Interviewer: Which surface of the target, a RelE/StbE family addiction module toxin from Pseudomonadota, does this minibinder cover?

Designer: A helical face with a hydrophobic patch and charged flanks, plus a neighbouring strand. All structures and binding effects here are computed, and only experiments could confirm them.

Interviewer: The target reads: MELVWTPRARRAREEAIDYIAQDNPVAALGQLDEIERQTDMLIQHPEMGRPGRVEGTRELVISRTPFIVVYRLRPRARRIELIRFLHGAQQWPKT

The starting binder reads: DKKREKLYKKYKKQYKKAAKLAKKLIASEDPDSEESKKLKKELTKALRELTILLSGFPDLSAARPAFAVFRNAKYQ

This is the structural model for those sequences.
Amino acid sequence: MELVWTPRARRAREEAIDYIAQDNPVAALGQLDEIERQTDMLIQHPEMGRPGRVEGTRELVISRTPFIVVYRLRPRARRIELIRFLHGAQQWPKT
Amino acid sequence: DKKREKLYKKYKKQYKKAAKLAKKLIASEDPDSEESKKLKKELTKALRELTILLSGFPDLSAARPAFAVFRNAKYQ
């Protein structure tokens, strides 16, 4: 099972880390480590997230951070696609 | 695959640098000193470089064993 960050999700992760690092780069490093470590766990536990807001997606709440990763499983392709990276208060999808 | 191995080596080196900088900041007695301000700027730059390197892995499965090994060797 392969884990793939979509371009949009990668950019959102980069922007979130850059924003934190402006004032607290130690915290930013810690949160980046948590994000990478916890999303890595999806390889062994692809259903550890909750059913997502949008049908066909799941959501992983990243402990010790304010972030949520939206992902979808592609079993035929043997891939886990990380499609969005959100702050927990952020609305997605917008209605 | 040479590109993947090269990126992994770069990421590992950059992560160790960032971890050392963070350790120095945590141990700092005066977070507002000029030395601490310099360390914050250096760590912010190191973080930027880490996020850029992660963007170079669009298929993380190709880089995954490298990340897992590096991550399990956590600094303190």

What does the first round's substitution, Lys40Val, do?

Designer: Computed binding goes down. Binder Lys40 rests against target Pro25, and the valine variant has no reliable placement. Lysine's long stem may reach where valine cannot.

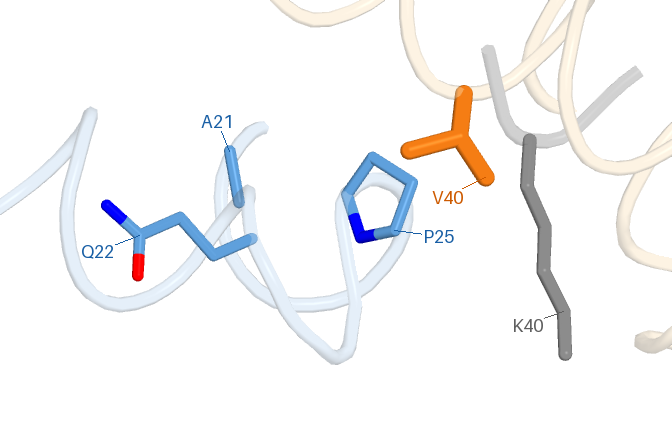
Lys40Val near target Ala21, Gln22 and Pro25, with the old side chain gray, the new orange and the target's residues blue. These views use one predicted model apiece and draw its polar contacts as dashes; some don't hold up in repeat predictions, and the text doesn't count them.

Interviewer: And Leu43Gln?

Designer: It is a poorer predicted binder. Leu43 covers target Pro25 and Val26, which offer a polar amide little to hydrogen-bond with. That may be why the complex becomes uncertain.

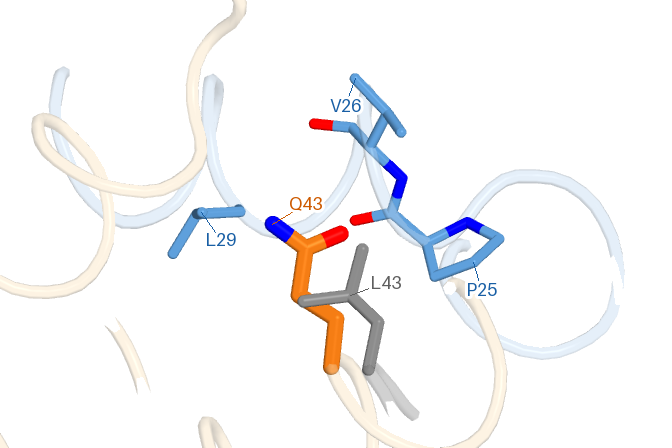
Leu43Gln on the parent's pose, near target Pro25, Val26 and Leu29.

Interviewer: What about Ala19Leu/Ala22Leu/Arg64His/Arg71Met?

Designer: Predicted affinity falls, and no dependable pose emerges. Both alanines graze target Leu29, while the binder's loop residues Arg64 and Arg71 form salt bridges with target Asp40 and Asp33. Crowding or lost charge could be responsible.

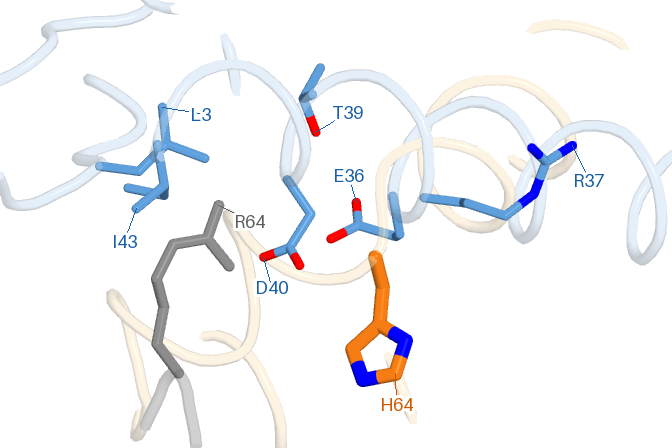
Arg64His on the parent's pose, near target Glu36, Asp40 and Ile43.

Interviewer: How does Ser55Asn fare?

Designer: Computed binding goes up sharply, making this the parent. On the binder's second helix, Ser55 only brushes target Arg10 and Glu14. Asparagine lies against both and hydrogen-bonds to Glu14 and the backbone of target Arg11, while its own backbone bonds to Arg10. The longer amide, both donor and acceptor, seems to suit this polar flank.

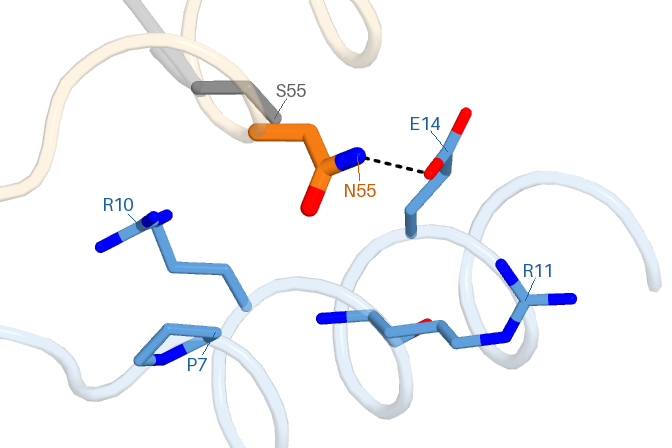
Ser55Asn among target Arg10, Arg11 and Glu14.

Interviewer: And Leu25Pro/Ile26Phe?

Designer: That pair is far inferior by the score, with no trustworthy pose. Both original residues, on the first helix, contact target Val26. Proline could disrupt the helix, or phenylalanine could be too bulky.

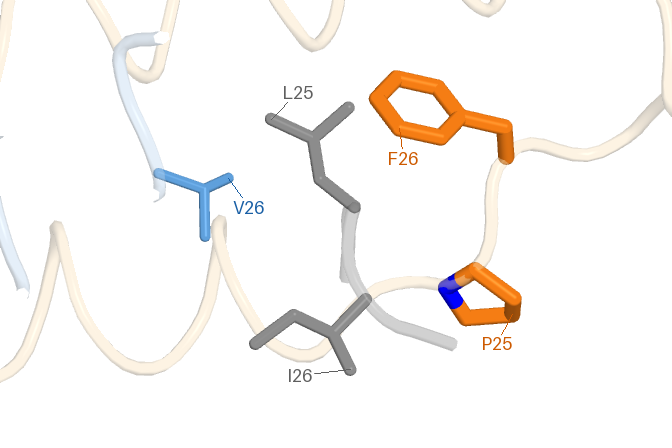
Leu25Pro/Ile26Phe on the parent's pose, beside target Val26.

Interviewer: What comes of Leu54Phe/Asn55Ser/Arg64Gln/Phe70Tyr?

Designer: Predicted affinity falls steeply, and the placement is unclear. In the parent, Leu54 sits against target Arg13 and Leu32, and Phe70 against target Leu29 and Gly30, while Arg64 has no lasting contact. Added bulk or the loss of Asn55's amide might be to blame.

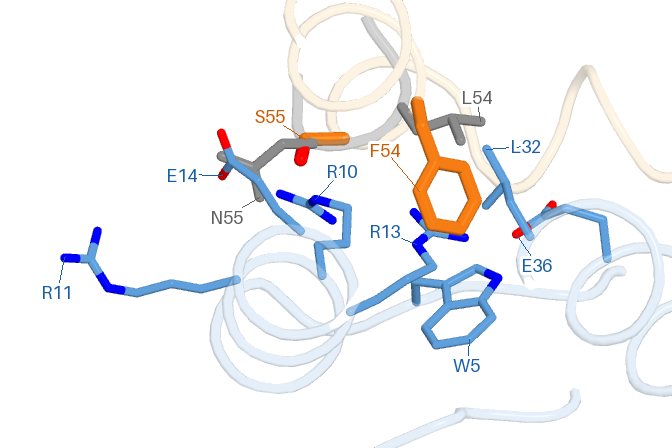
Leu54Phe/Asn55Ser on the parent's pose, near target Arg10, Arg13, Glu14 and Leu32.

Interviewer: And Ala18Val/Asn55Ser?

Designer: Computed binding goes down. Valine keeps alanine's contact with target Leu29. Serine still hydrogen-bonds to target Arg10 and Glu14, but loses asparagine's packing and its bond to Arg11. That fits a preference for asparagine, though valine may contribute.

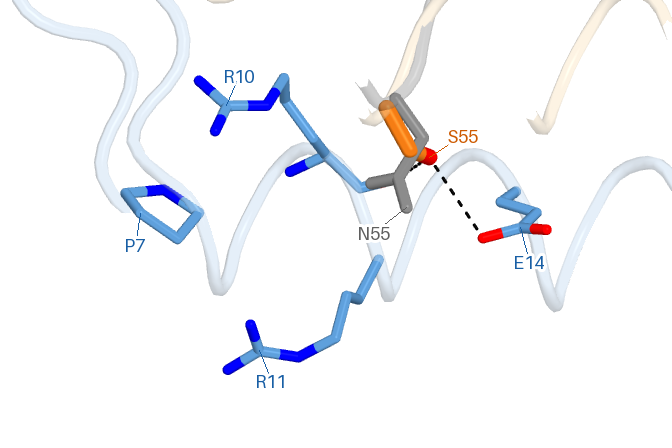
Asn55Ser near target Arg10, Arg11 and Glu14.

Interviewer: What happens with Ala22Trp/Phe57Asp?

Designer: The result is a much poorer predicted binder, without a settled pose. Ala22 lightly touches target Val26 and Leu29, where tryptophan may not fit. Phe57 only skims target Arg10, and an aspartate there could unsettle the binder's own helix.

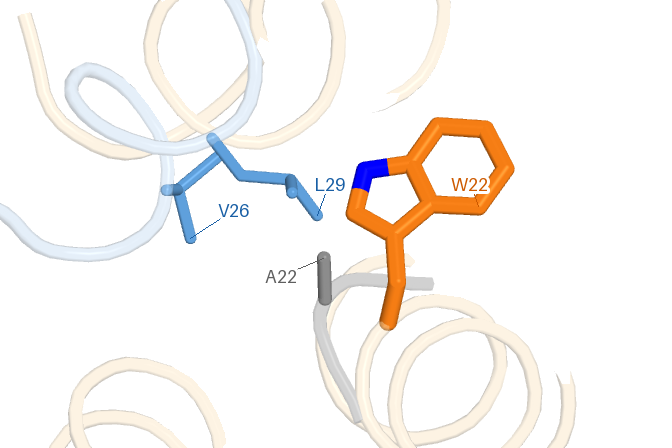
Ala22Trp on the parent's pose, beside target Val26 and Leu29.

Interviewer: And Ser61Pro?

Designer: It is inferior by the score. This loop position loses a faint contact with target Asp40, and binder Arg71 loses a backbone hydrogen bond to target Asp33. Proline's rigidity may reshape the loop.

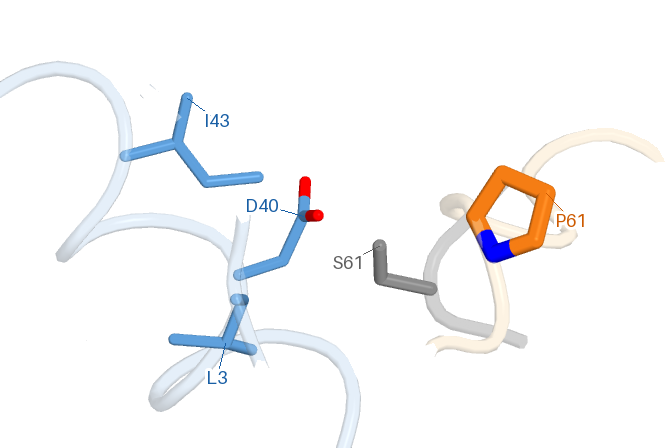
Ser61Pro near target Leu3, Asp40 and Ile43.

Interviewer: How about Arg64Lys/Tyr75Leu?

Designer: Predicted affinity holds about level, so the parent stays. Lysine keeps the charge and just reaches target Asp40, while leucine gives up tyrosine's contact with the target's own Arg64. That contact appears dispensable here.

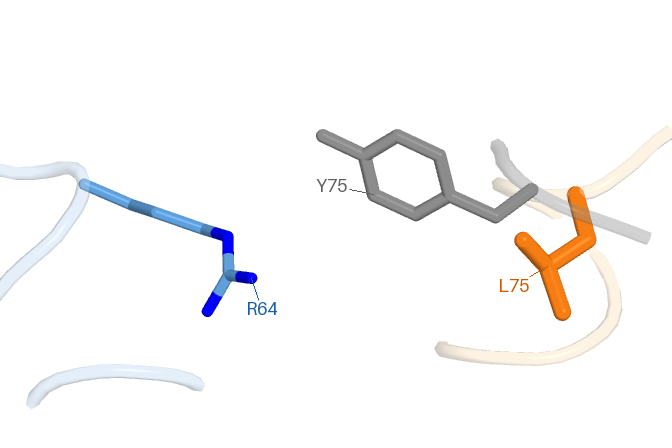
Tyr75Leu near target Arg64.

Interviewer: And Tyr11Phe/Ala18Val/Lys23Gln/Asn55Ser?

Designer: Computed binding goes down heavily. Serine retains only the hydrogen bond to target Glu14, and valine still meets target Leu29. Binder positions 11 and 23 have no persistent contacts before or after, so their share in the drop is unexplained.

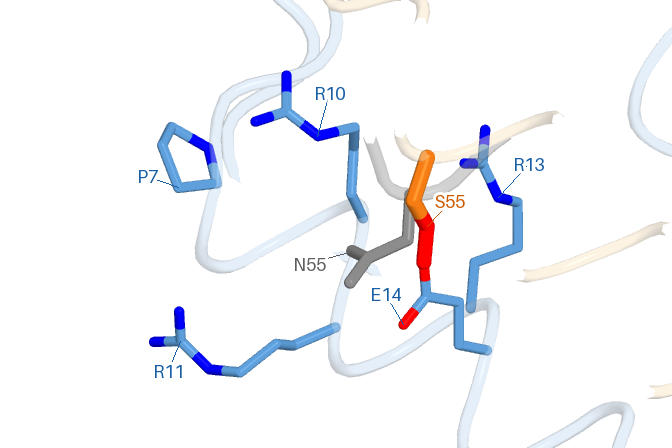
Asn55Ser beside target Arg10, Arg13 and Glu14.

Interviewer: What does Ala22Trp/Asn55Trp give?

Designer: A far poorer predicted binder, with no convincing pose. Large rings replace both the alanine beside target Val26 and the amide bonded to target Glu14. Either could obstruct the fit.

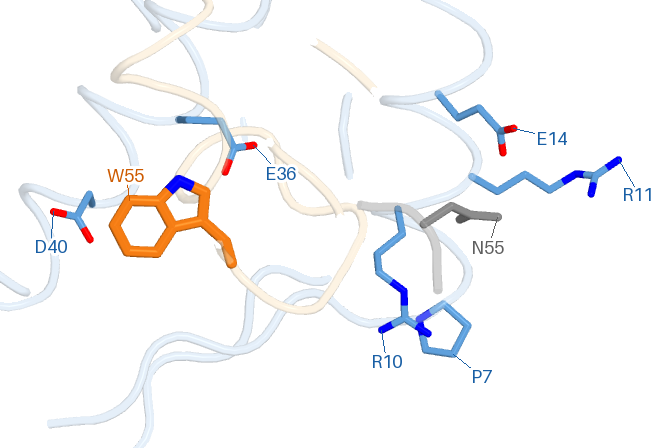
Asn55Trp on the parent's pose, near target Arg10, Arg11 and Glu14.

Interviewer: And Thr44Ile/Ile52Lys?

Designer: Predicted affinity rises, and this becomes the parent. Thr44 hydrogen-bonds to the backbone of target Ala21, whereas isoleucine nestles against Ala21 and Pro25. Position 52 loses its slight contact with target Glu14. Better hydrophobic coverage plausibly outweighs the hydrogen bonds lost here and elsewhere, but neither substitution is tested alone.

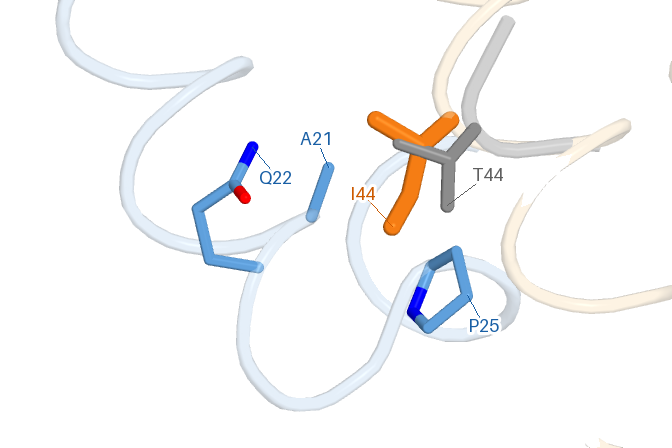
Thr44Ile beside target Ala21, Gln22 and Pro25.

Interviewer: What about Ala18Thr/Leu25Phe/Leu43Lys/Asn55Glu?

Designer: By the score it is greatly inferior, and its pose is unresolved. Ala18, Leu25 and Leu43 all line the target's hydrophobic patch. Lysine would bring charge to target Pro25 and Val26, and glutamate could repel target Glu14, though no single cause stands out.

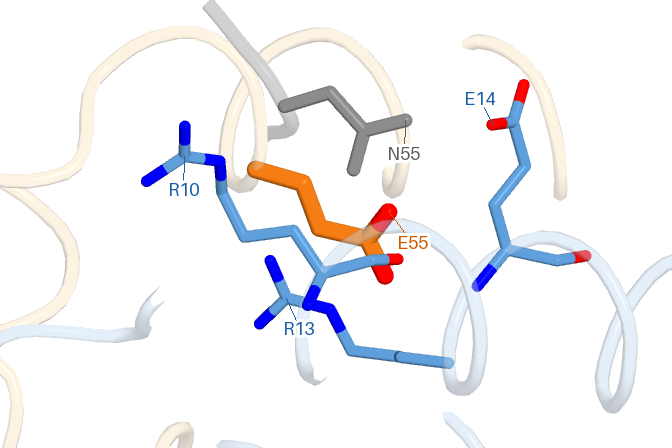
Asn55Glu on the parent's pose, near target Arg10, Arg13 and Glu14.

Interviewer: And Ala18Thr alone?

Designer: Computed binding is essentially unchanged, and the parent is kept. Threonine touches target Leu29 as alanine does, so it is unlikely to explain the previous round's drop by itself.

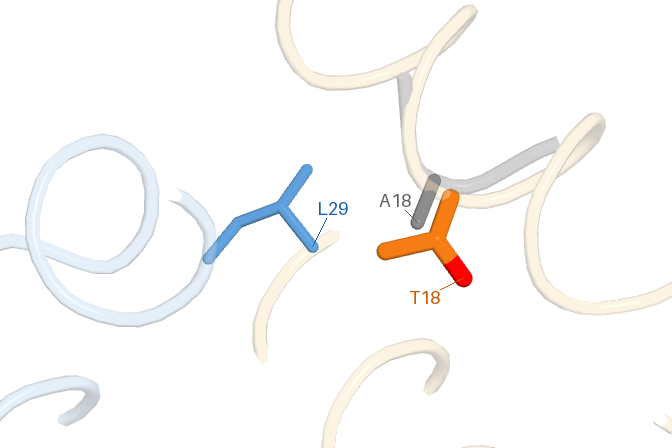
Ala18Thr beside target Leu29.

Interviewer: How does Asp32Asn/Pro58Gly/Phe67Met/Ala68Ser turn out?

Designer: It is a better predicted binder and becomes the parent. Pro58 has a backbone hydrogen bond with target Trp5 and leans on target Arg10. Glycine only grazes these and Val4, and the other substituted positions, all in loops, make no steady contact. The pose shifts, with binder Tyr15 bonding to target Asp33 and Ile44 reaching target Gln22. Added flexibility might allow this, but the contacts single out no substitution.

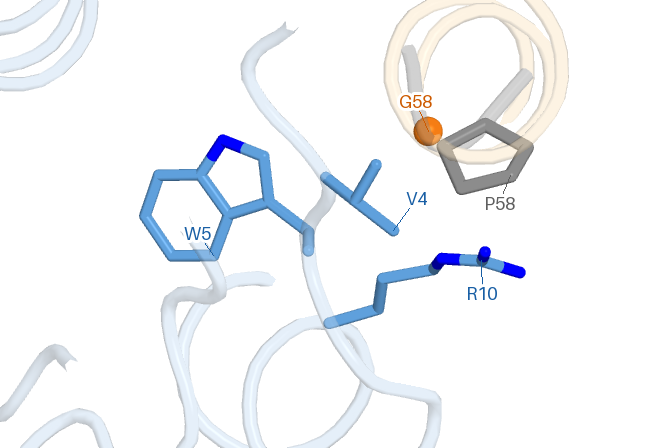
Pro58Gly near target Val4, Trp5 and Arg10.

Interviewer: Which design is best overall?

Designer: That one, carrying Asp32Asn/Thr44Ile/Ile52Lys/Ser55Asn/Pro58Gly/Phe67Met/Ala68Ser. It is far superior to the start by the score, with a confidently modelled interface.

Its sequence is: DKKREKLYKKYKKQYKKAAKLAKKLIASEDPNSEESKKLKKELIKALRELTKLLNGFGDLSAARPAMSVFRNAKYQ

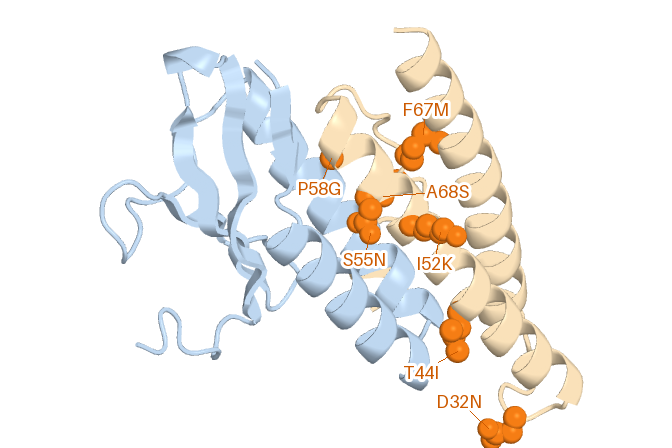
The final complex, with the target pale blue, the binder pale orange and side chains that differ from the start as orange spheres.

Interviewer: So what does this target want from a binder?

Designer: The predictions favor aliphatic side chains over the target's patch of Ala21, Pro25, Val26, Ala28, Leu29 and Leu32. The binder supplies Leu25, Ile26, Leu43, Ile44, Leu47, Leu50 and Leu54, with Lys40's long stem at the edge and a small residue at 18.

On the flanks they favor polar partners, most clearly asparagine at binder position 55, which ends up against target Arg10 and hydrogen-bonded to Arg13. In the final model, binder Tyr15 bonds to target Asp33, binder Arg48 pairs with target Asp18, binder Asp59 with target Arg10, and binder Arg64 with target Glu36 and Asp40.

They disfavor valine at binder position 40, glutamine at 43 and proline at 61. Bulky residues at 22, proline in the first helix and replacements for Asn55 also look risky, though that evidence comes from combined substitutions.